The binder covered a largely helical surface of an unannotated Verrucomicrobiota protein, where nonpolar side chains lay among polar and charged ones, together with a short strand near the N terminus. The target sequence may represent a single domain of that protein.

Target: MFQVNFSEQSMHELNQLDTRSQMLLVEVVSSLTQDQLDHPNDELGRFQRNGKTYYRVRAGEFRIYFEQDKDGLFAHYILHKNTLSDFIFRFKLPVNEEFMAEQHDSFWKYLETIRHKEDETE

The binder was a nanobody (VHH) with this starting sequence: EVQLVESGGGLVQPGRSLTLSCAASGFSFEINAPGWYRQAPGKQRELVAAIKDVETYYADSVKGRFTISRDNAKNSIYLQMNSLRPEDTALYYCAAIKRGVTVTMYWGQGTQVTVSS

All structures and outcomes described here were computational predictions, and none was checked by experiment. Residues are numbered sequentially along each chain, not by an antibody scheme.

In the starting model, binder framework residues Y37 and L47 rested against target M23, and binder R45 formed a salt bridge with target E27. CDR2 met target T19 and R20, while CDR3 reached from target V26 across to N5 and F6 on the strand. Each mutant was built on, and compared with, the current lead, meaning the best design up to that point.

## Mutant 1: P34A/M105W

Following P34A/M105W, the nanobody was predicted to bind far more strongly than the starting design. In CDR3, M105 had leaned only on target V26, whereas W105 spread across target M1, M23, V26, E27 and S30. A broad indole ring is well suited to covering methionines and the nonpolar parts of neighbouring side chains. Position 34 in CDR1 only grazed target M23 before and after, and binder R45 lost its salt bridge. The contacts pointed to tryptophan as the likelier contributor, but the changes were not separated. Both were carried forward.

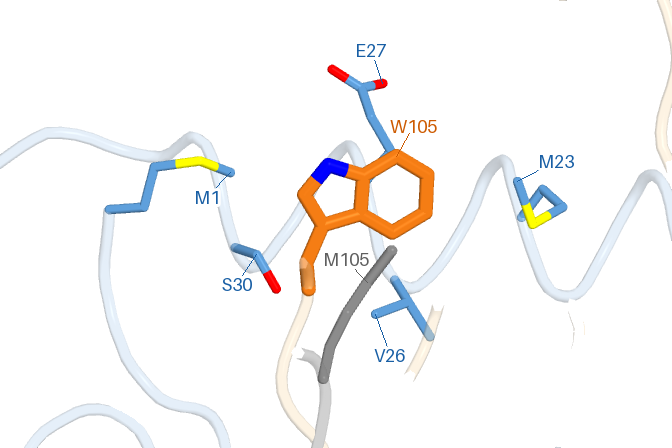
M105W beside target M1, M23, V26, E27 and S30, with the old side chain in gray, the new one in orange and target residues in blue. Each close-up shows one of several predicted models, with close polar atoms joined by dashes; the discussion ignores those that don't recur across predictions.

## Mutant 2: Y57G/R99K

As a result of Y57G/R99K, predicted affinity was lost. Y57 in CDR2 had lain against target R20 and hydrogen-bonded to it, and glycine kept almost none of that contact. R99 in CDR3 had touched target L14 and hydrogen-bonded to N15 and Q22, but lysine retained only the bond to N15. New contacts from binder L47 to target R20 and binder A50 to target T19 evidently did not compensate. Either change could have been responsible, and neither was kept.

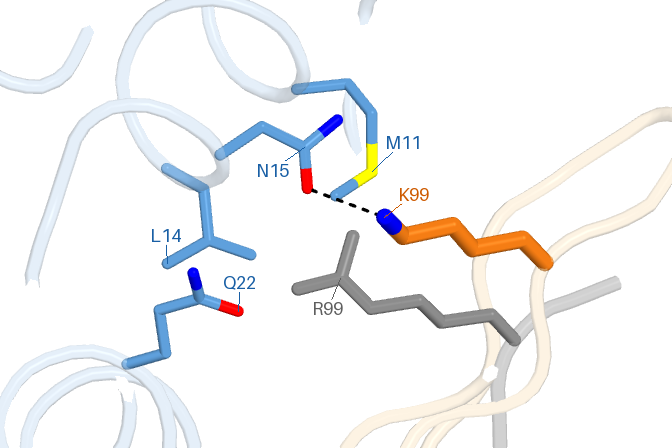
R99K with target M11, L14, N15 and Q22.

## Mutant 3: A33L

With A33L swapped in, the nanobody ended up a weaker binder in the model. A33 in CDR1 had only skimmed target Q22 and M23, while leucine pressed against both and extended to target T19. More contact was therefore no guarantee of improvement. One possible reason was that a bulky nonpolar group fitted poorly beside the polar T19 in this pose. The current lead kept alanine.

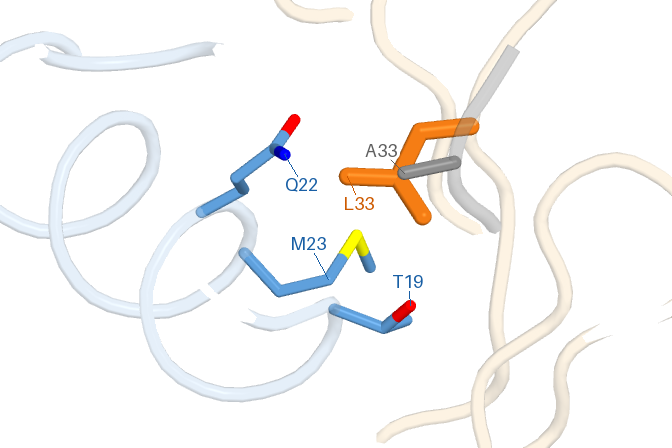
A33L with target T19, Q22 and M23.

## Mutant 4: I97V

I97V made predicted binding weaker. In CDR3, I97 had sat against target Q22, M23 and V26. Valine, shorter by one carbon, still met M23 and V26 but no longer reached Q22. This suggested that isoleucine filled the space against the helix more completely, and it was retained.

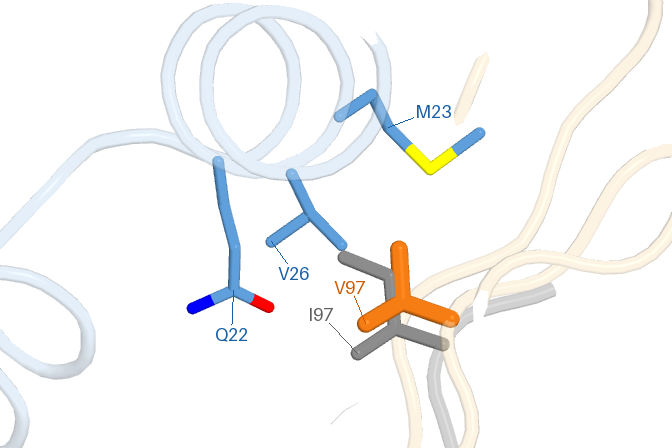
I97V with target Q22, M23 and V26.

## Mutant 5: G35F/A95F

With G35F/A95F in place, binding was predicted to be far weaker than for the current lead. G35 in CDR1 and A95 in CDR3 had each been in marginal contact with target M23. The mutant could not be placed reliably on the target, so its contacts offered no explanation. Two aromatic rings in place of very small residues may have crowded the interface or disturbed the nanobody itself. The pair was discarded.

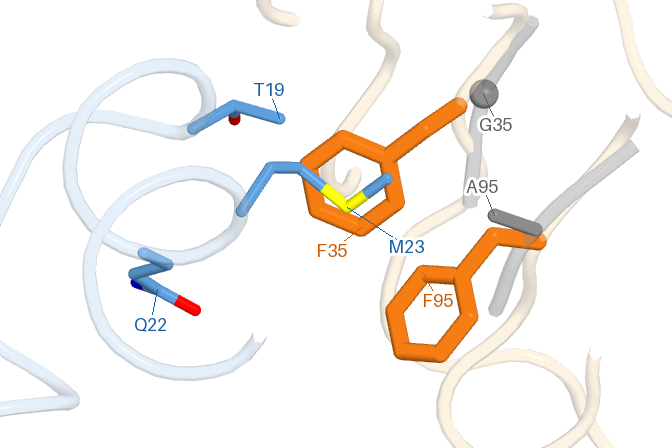
G35F/A95F, with the mutant laid onto the earlier design's pose, near target T19, Q22 and M23.

## Mutant 6: T102S/W105F

For T102S/W105F, computed binding remained about level with the current lead. In CDR3, S102 stayed against target N5 and added a hydrogen bond to target Q3. F105 preserved the tryptophan's contacts with target M23, V26 and E27 but gave up M1 and S30. A smaller aromatic ring thus appeared adequate for the centre of this patch, although the serine could have masked a cost. Neither change was adopted.

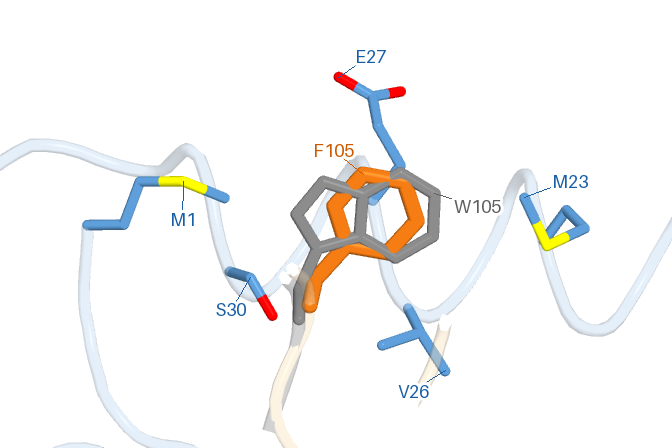
W105F with target M1, M23, V26, E27 and S30.

## Mutant 7: V103G

Following V103G, the nanobody was predicted to bind about as strongly as before. V103 in CDR3 had contacted target F6, M11 and V26 and made a backbone-to-backbone hydrogen bond with target V4. With glycine, the side-chain contacts vanished, the pose shifted and the backbone paired with target F6 instead. Binder I97 left target M23 and V26, while binder R45 regained its salt bridge with target E27. Gains and losses seemed to cancel, and the current lead kept valine.

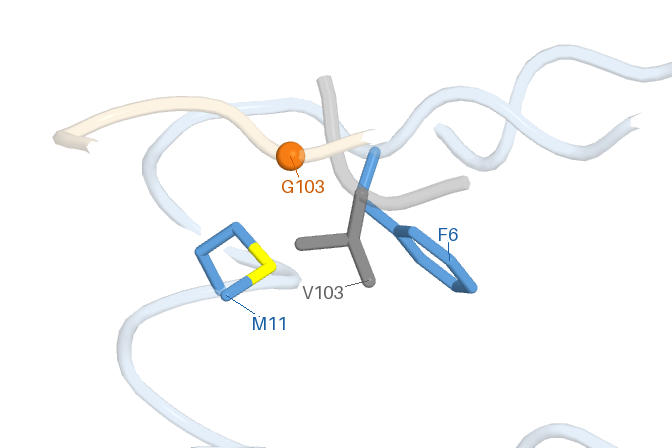
V103G, with the old binder laid onto the new pose, beside target F6 and M11.

## Mutant 8: I97L

As a result of I97L, modelled affinity fell. Leucine held on to target V26 but lost the isoleucine's contacts with Q22 and M23. Binder T102 also parted from target N5, and binder W105 from target M1. Because leucine and isoleucine are the same size, the position of the branch probably mattered for the fit against the helix in this pose. The change was dropped.

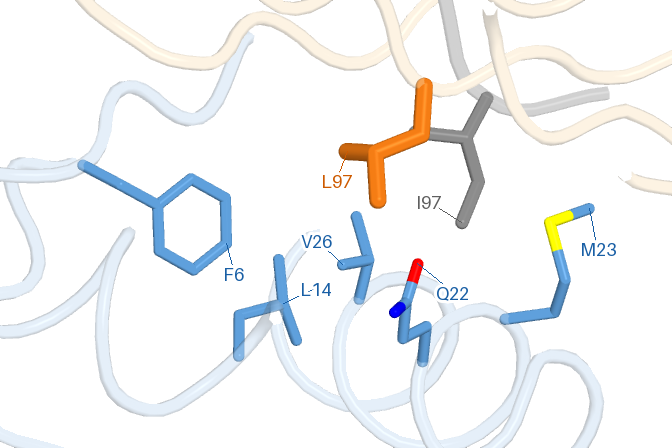
I97L with target F6, L14, Q22, M23 and V26.

## Mutant 9: R99Q

Swapping in R99Q gave a stronger predicted binder. Glutamine kept the hydrogen bond to target N15 but relinquished the arginine's contacts with target L14 and Q22. Meanwhile, K52 in CDR2 gained its own hydrogen bond to target N15. Removing a positive charge may have let this lysine approach the same polar patch more easily, or reduced the cost of shielding position 99 from water. The mutant became the current lead.

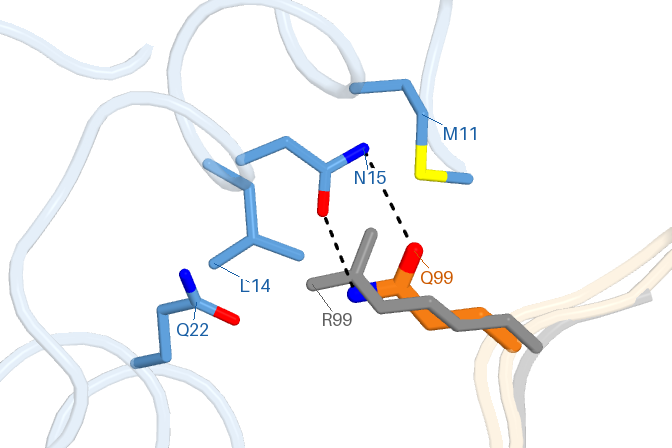
R99Q with target M11, L14, N15 and Q22.

## Mutant 10: A33L/Q99F

A33L/Q99F made computed binding weaker. L33 again lay against target T19, Q22 and M23, where alanine had met only M23. F99 could not reproduce the hydrogen bond to target N15 and merely brushed L14 and Q22. In CDR2, K52 lost contact with target T19 and E55 with target D18. This mutant alone could not show which change carried the cost, and neither was retained.

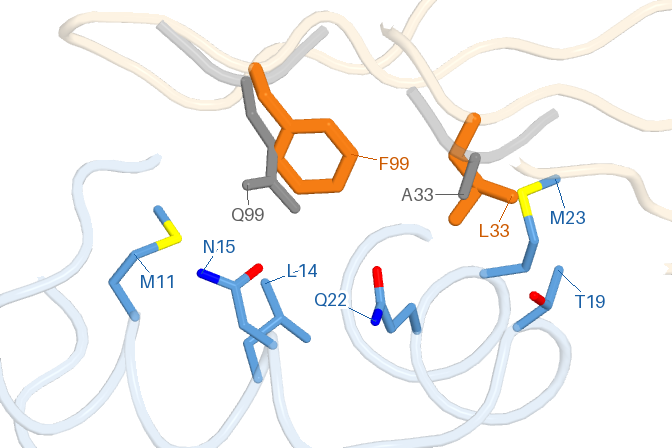
A33L/Q99F with target M11, L14, N15, T19, Q22 and M23.

## Mutant 11: A33L

With only A33L in place, now alongside Q99, predicted binding was far weaker than for the current lead. Leucine once more added contacts with target T19 and Q22, while binder K52 came away from target T19 and binder E55 from target D18. Separating the like charges of E55 and D18 might have been expected to help, but any benefit was outweighed. The result was again consistent with an awkward fit of leucine near T19, and alanine stayed.

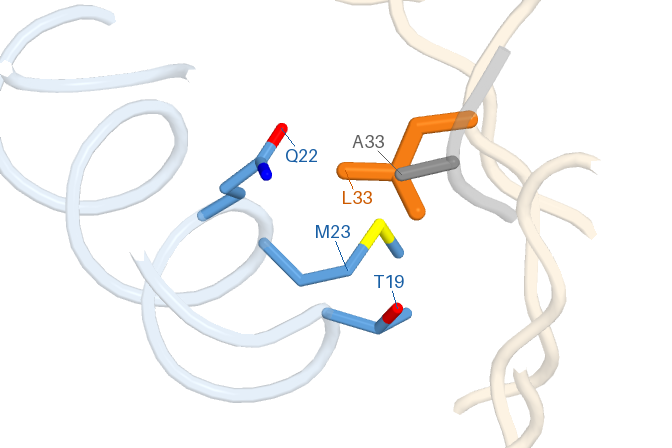
A33L beside target T19, Q22 and M23.

## Mutant 12: W105V

For W105V, modelled binding deteriorated relative to the current lead. Valine touched target F6 and V26, and its backbone hydrogen-bonded to that of target V4, but the tryptophan's coverage of target M1, M23, E27 and S30 was gone. Binder K52 also lost its hydrogen bonds to target N15 and Q22. Taken with the methionine and phenylalanine results, this suggested that position 105 benefited from a broad aromatic face more than from nonpolar character alone. Tryptophan was kept.

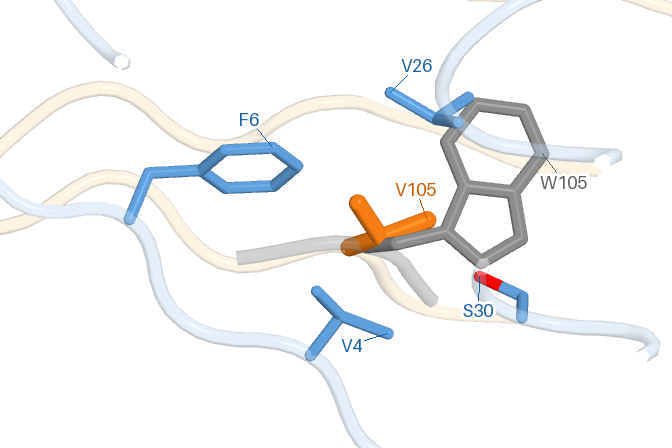
W105V, with the old binder laid onto the new pose, beside target V4, F6, V26 and S30.

## Mutant 13: Q99F

Following Q99F, the nanobody was expected to bind about as strongly as before. Phenylalanine settled against target L14, and the hydrogen bonds from binder Q99 and K52 to target N15 both disappeared. Those bonds were apparently dispensable, or replaceable by nonpolar contact. Since two very different neutral residues performed alike, the earlier gain from R99Q plausibly came from removing arginine. Q99 remained in the current lead.

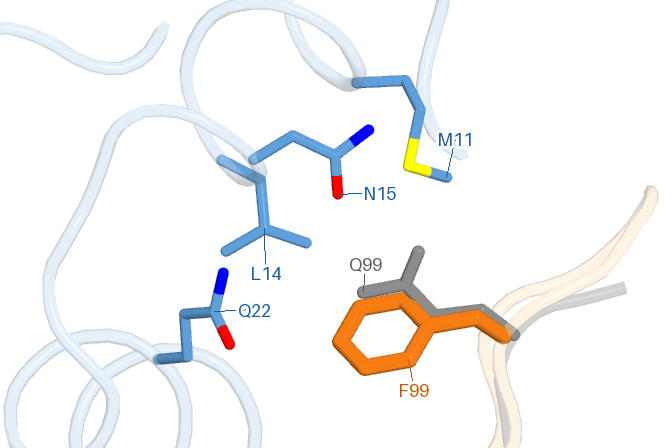
Q99F with target M11, L14, N15 and Q22.

## Mutant 14: A33L/T56I

As a result of A33L/T56I, much predicted affinity was lost. L33 contacted target T19, Q22 and M23, while binder K52 separated from target T19 and binder I97 from target Q22. Position 56 in CDR2 had no consistent contact with the target as either threonine or isoleucine. The loss resembled that of A33L alone, so T56I showed no sign of offsetting it. Both changes were discarded.

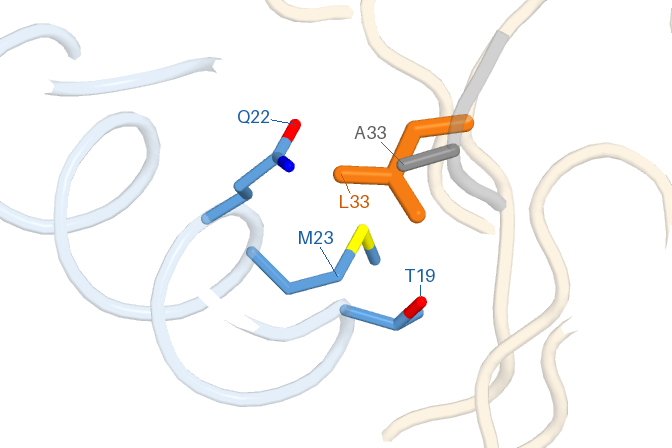
A33L next to target T19, Q22 and M23.

## Mutant 15: A33L/K98L

With A33L/K98L swapped in, the nanobody ended up a stronger binder in the model. Position 98 in CDR3 made no lasting contact with the target as lysine or leucine. L33, however, now rested on target Q22 and M23 without bearing on T19. Binder R45 recovered its salt bridge with target E27, and binder Y37 gained packing against target M23. Binder K52 still lost target T19, so that loss alone could not explain the earlier A33L results.

Because A33L alone had been strongly unfavourable on the same lead, K98L accounted for the reversal. It presumably acted indirectly, perhaps by altering how CDR3 sat and allowing a pose that accommodated L33. K98L was not tested alone, so whether L33 itself added anything remained unknown. Both changes entered the current lead.

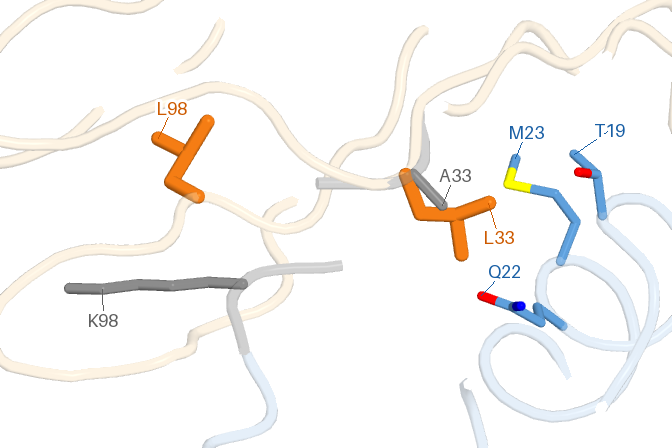
A33L/K98L, with the old binder laid onto the new pose, near target T19, Q22 and M23.

## Mutant 16: E55G/V103T

E55G/V103T made essentially no difference to predicted binding. E55 in CDR2 had hydrogen-bonded to both the side chain and backbone of target T19, and glycine left only a faint contact, although binder Y57 gained a hydrogen bond to target R20. T103, similar in shape to valine, preserved the backbone pairing with target F6 and the contacts with F6 and M11. The bonds to T19 therefore seemed nonessential or compensated. Neither change was carried forward.

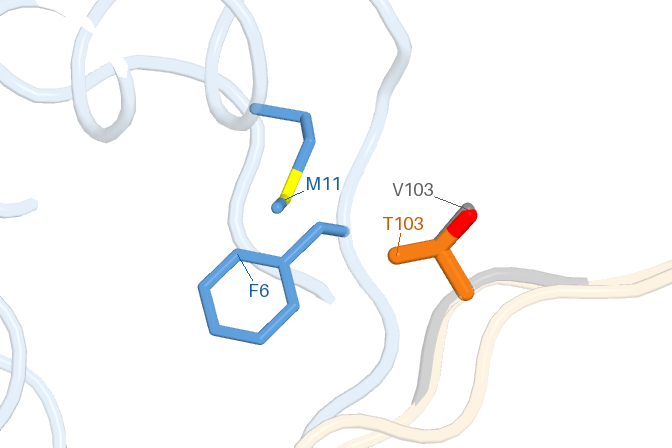
V103T with target F6 and M11.

## Mutant 17: I51T/I97L

With I51T/I97L in place, computed binding was about the same as for the current lead. Position 51 in CDR2 hardly engaged target T19 as either residue. Binder I97 by now faced target F6 and M11 instead of Q22, M23 and V26, and leucine maintained those contacts. This different environment may explain why I97L was tolerated here after being unfavourable earlier, although I51T could have contributed. The pair was not adopted.

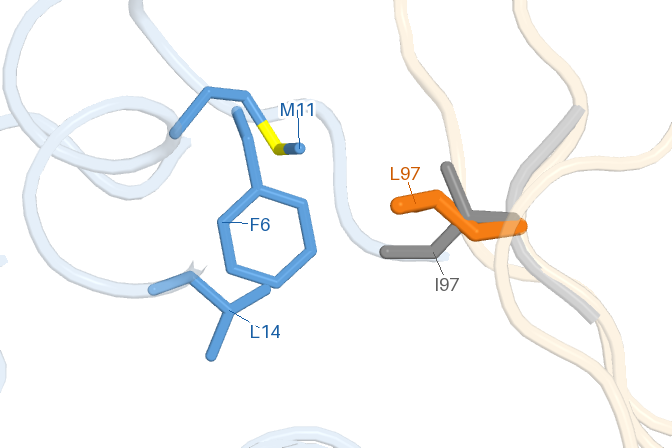
I97L with target F6, M11 and L14.

## Overall best design

Mutant 15 was the best design, carrying A33L/P34A/K98L/R99Q/M105W relative to the start. Its interface was modelled with confidence, and it was predicted to bind far more strongly than the starting nanobody.

Final sequence: EVQLVESGGGLVQPGRSLTLSCAASGFSFEINLAGWYRQAPGKQRELVAAIKDVETYYADSVKGRFTISRDNAKNSIYLQMNSLRPEDTALYYCAAILQGVTVTWYWGQGTQVTVSS

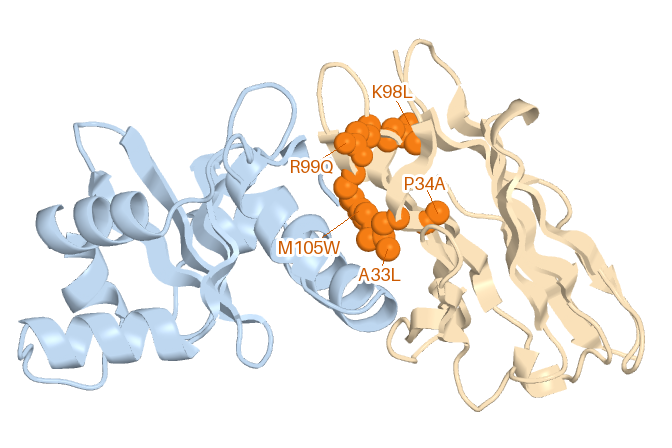
The whole final complex, with the target in pale blue, the binder in pale orange and side chains that differ from the start as orange spheres.

## What the target favoured

The predictions favoured nonpolar coverage of the target helix around M23 and V26, with a large aromatic residue at binder position 105 and support from binder Y37, L47 and W107. In the best design, binder R45 paired with target E27, binder K52 hydrogen-bonded to target N15 and Q22, and binder Y57 lay against target R20. CDR3 joined the target strand through backbone hydrogen bonds to V4 and F6, which may explain the tolerance for different side chains at binder position 103. Isoleucine was the most dependable residue at binder position 97, and a neutral residue was preferred to arginine at 99.

The predictions argued against a small side chain at binder position 105, bulky rings at 35 and 95 together, and the Y57G/R99K combination. Leucine at binder position 33 was favoured only alongside leucine at 98, where it no longer pressed on target T19.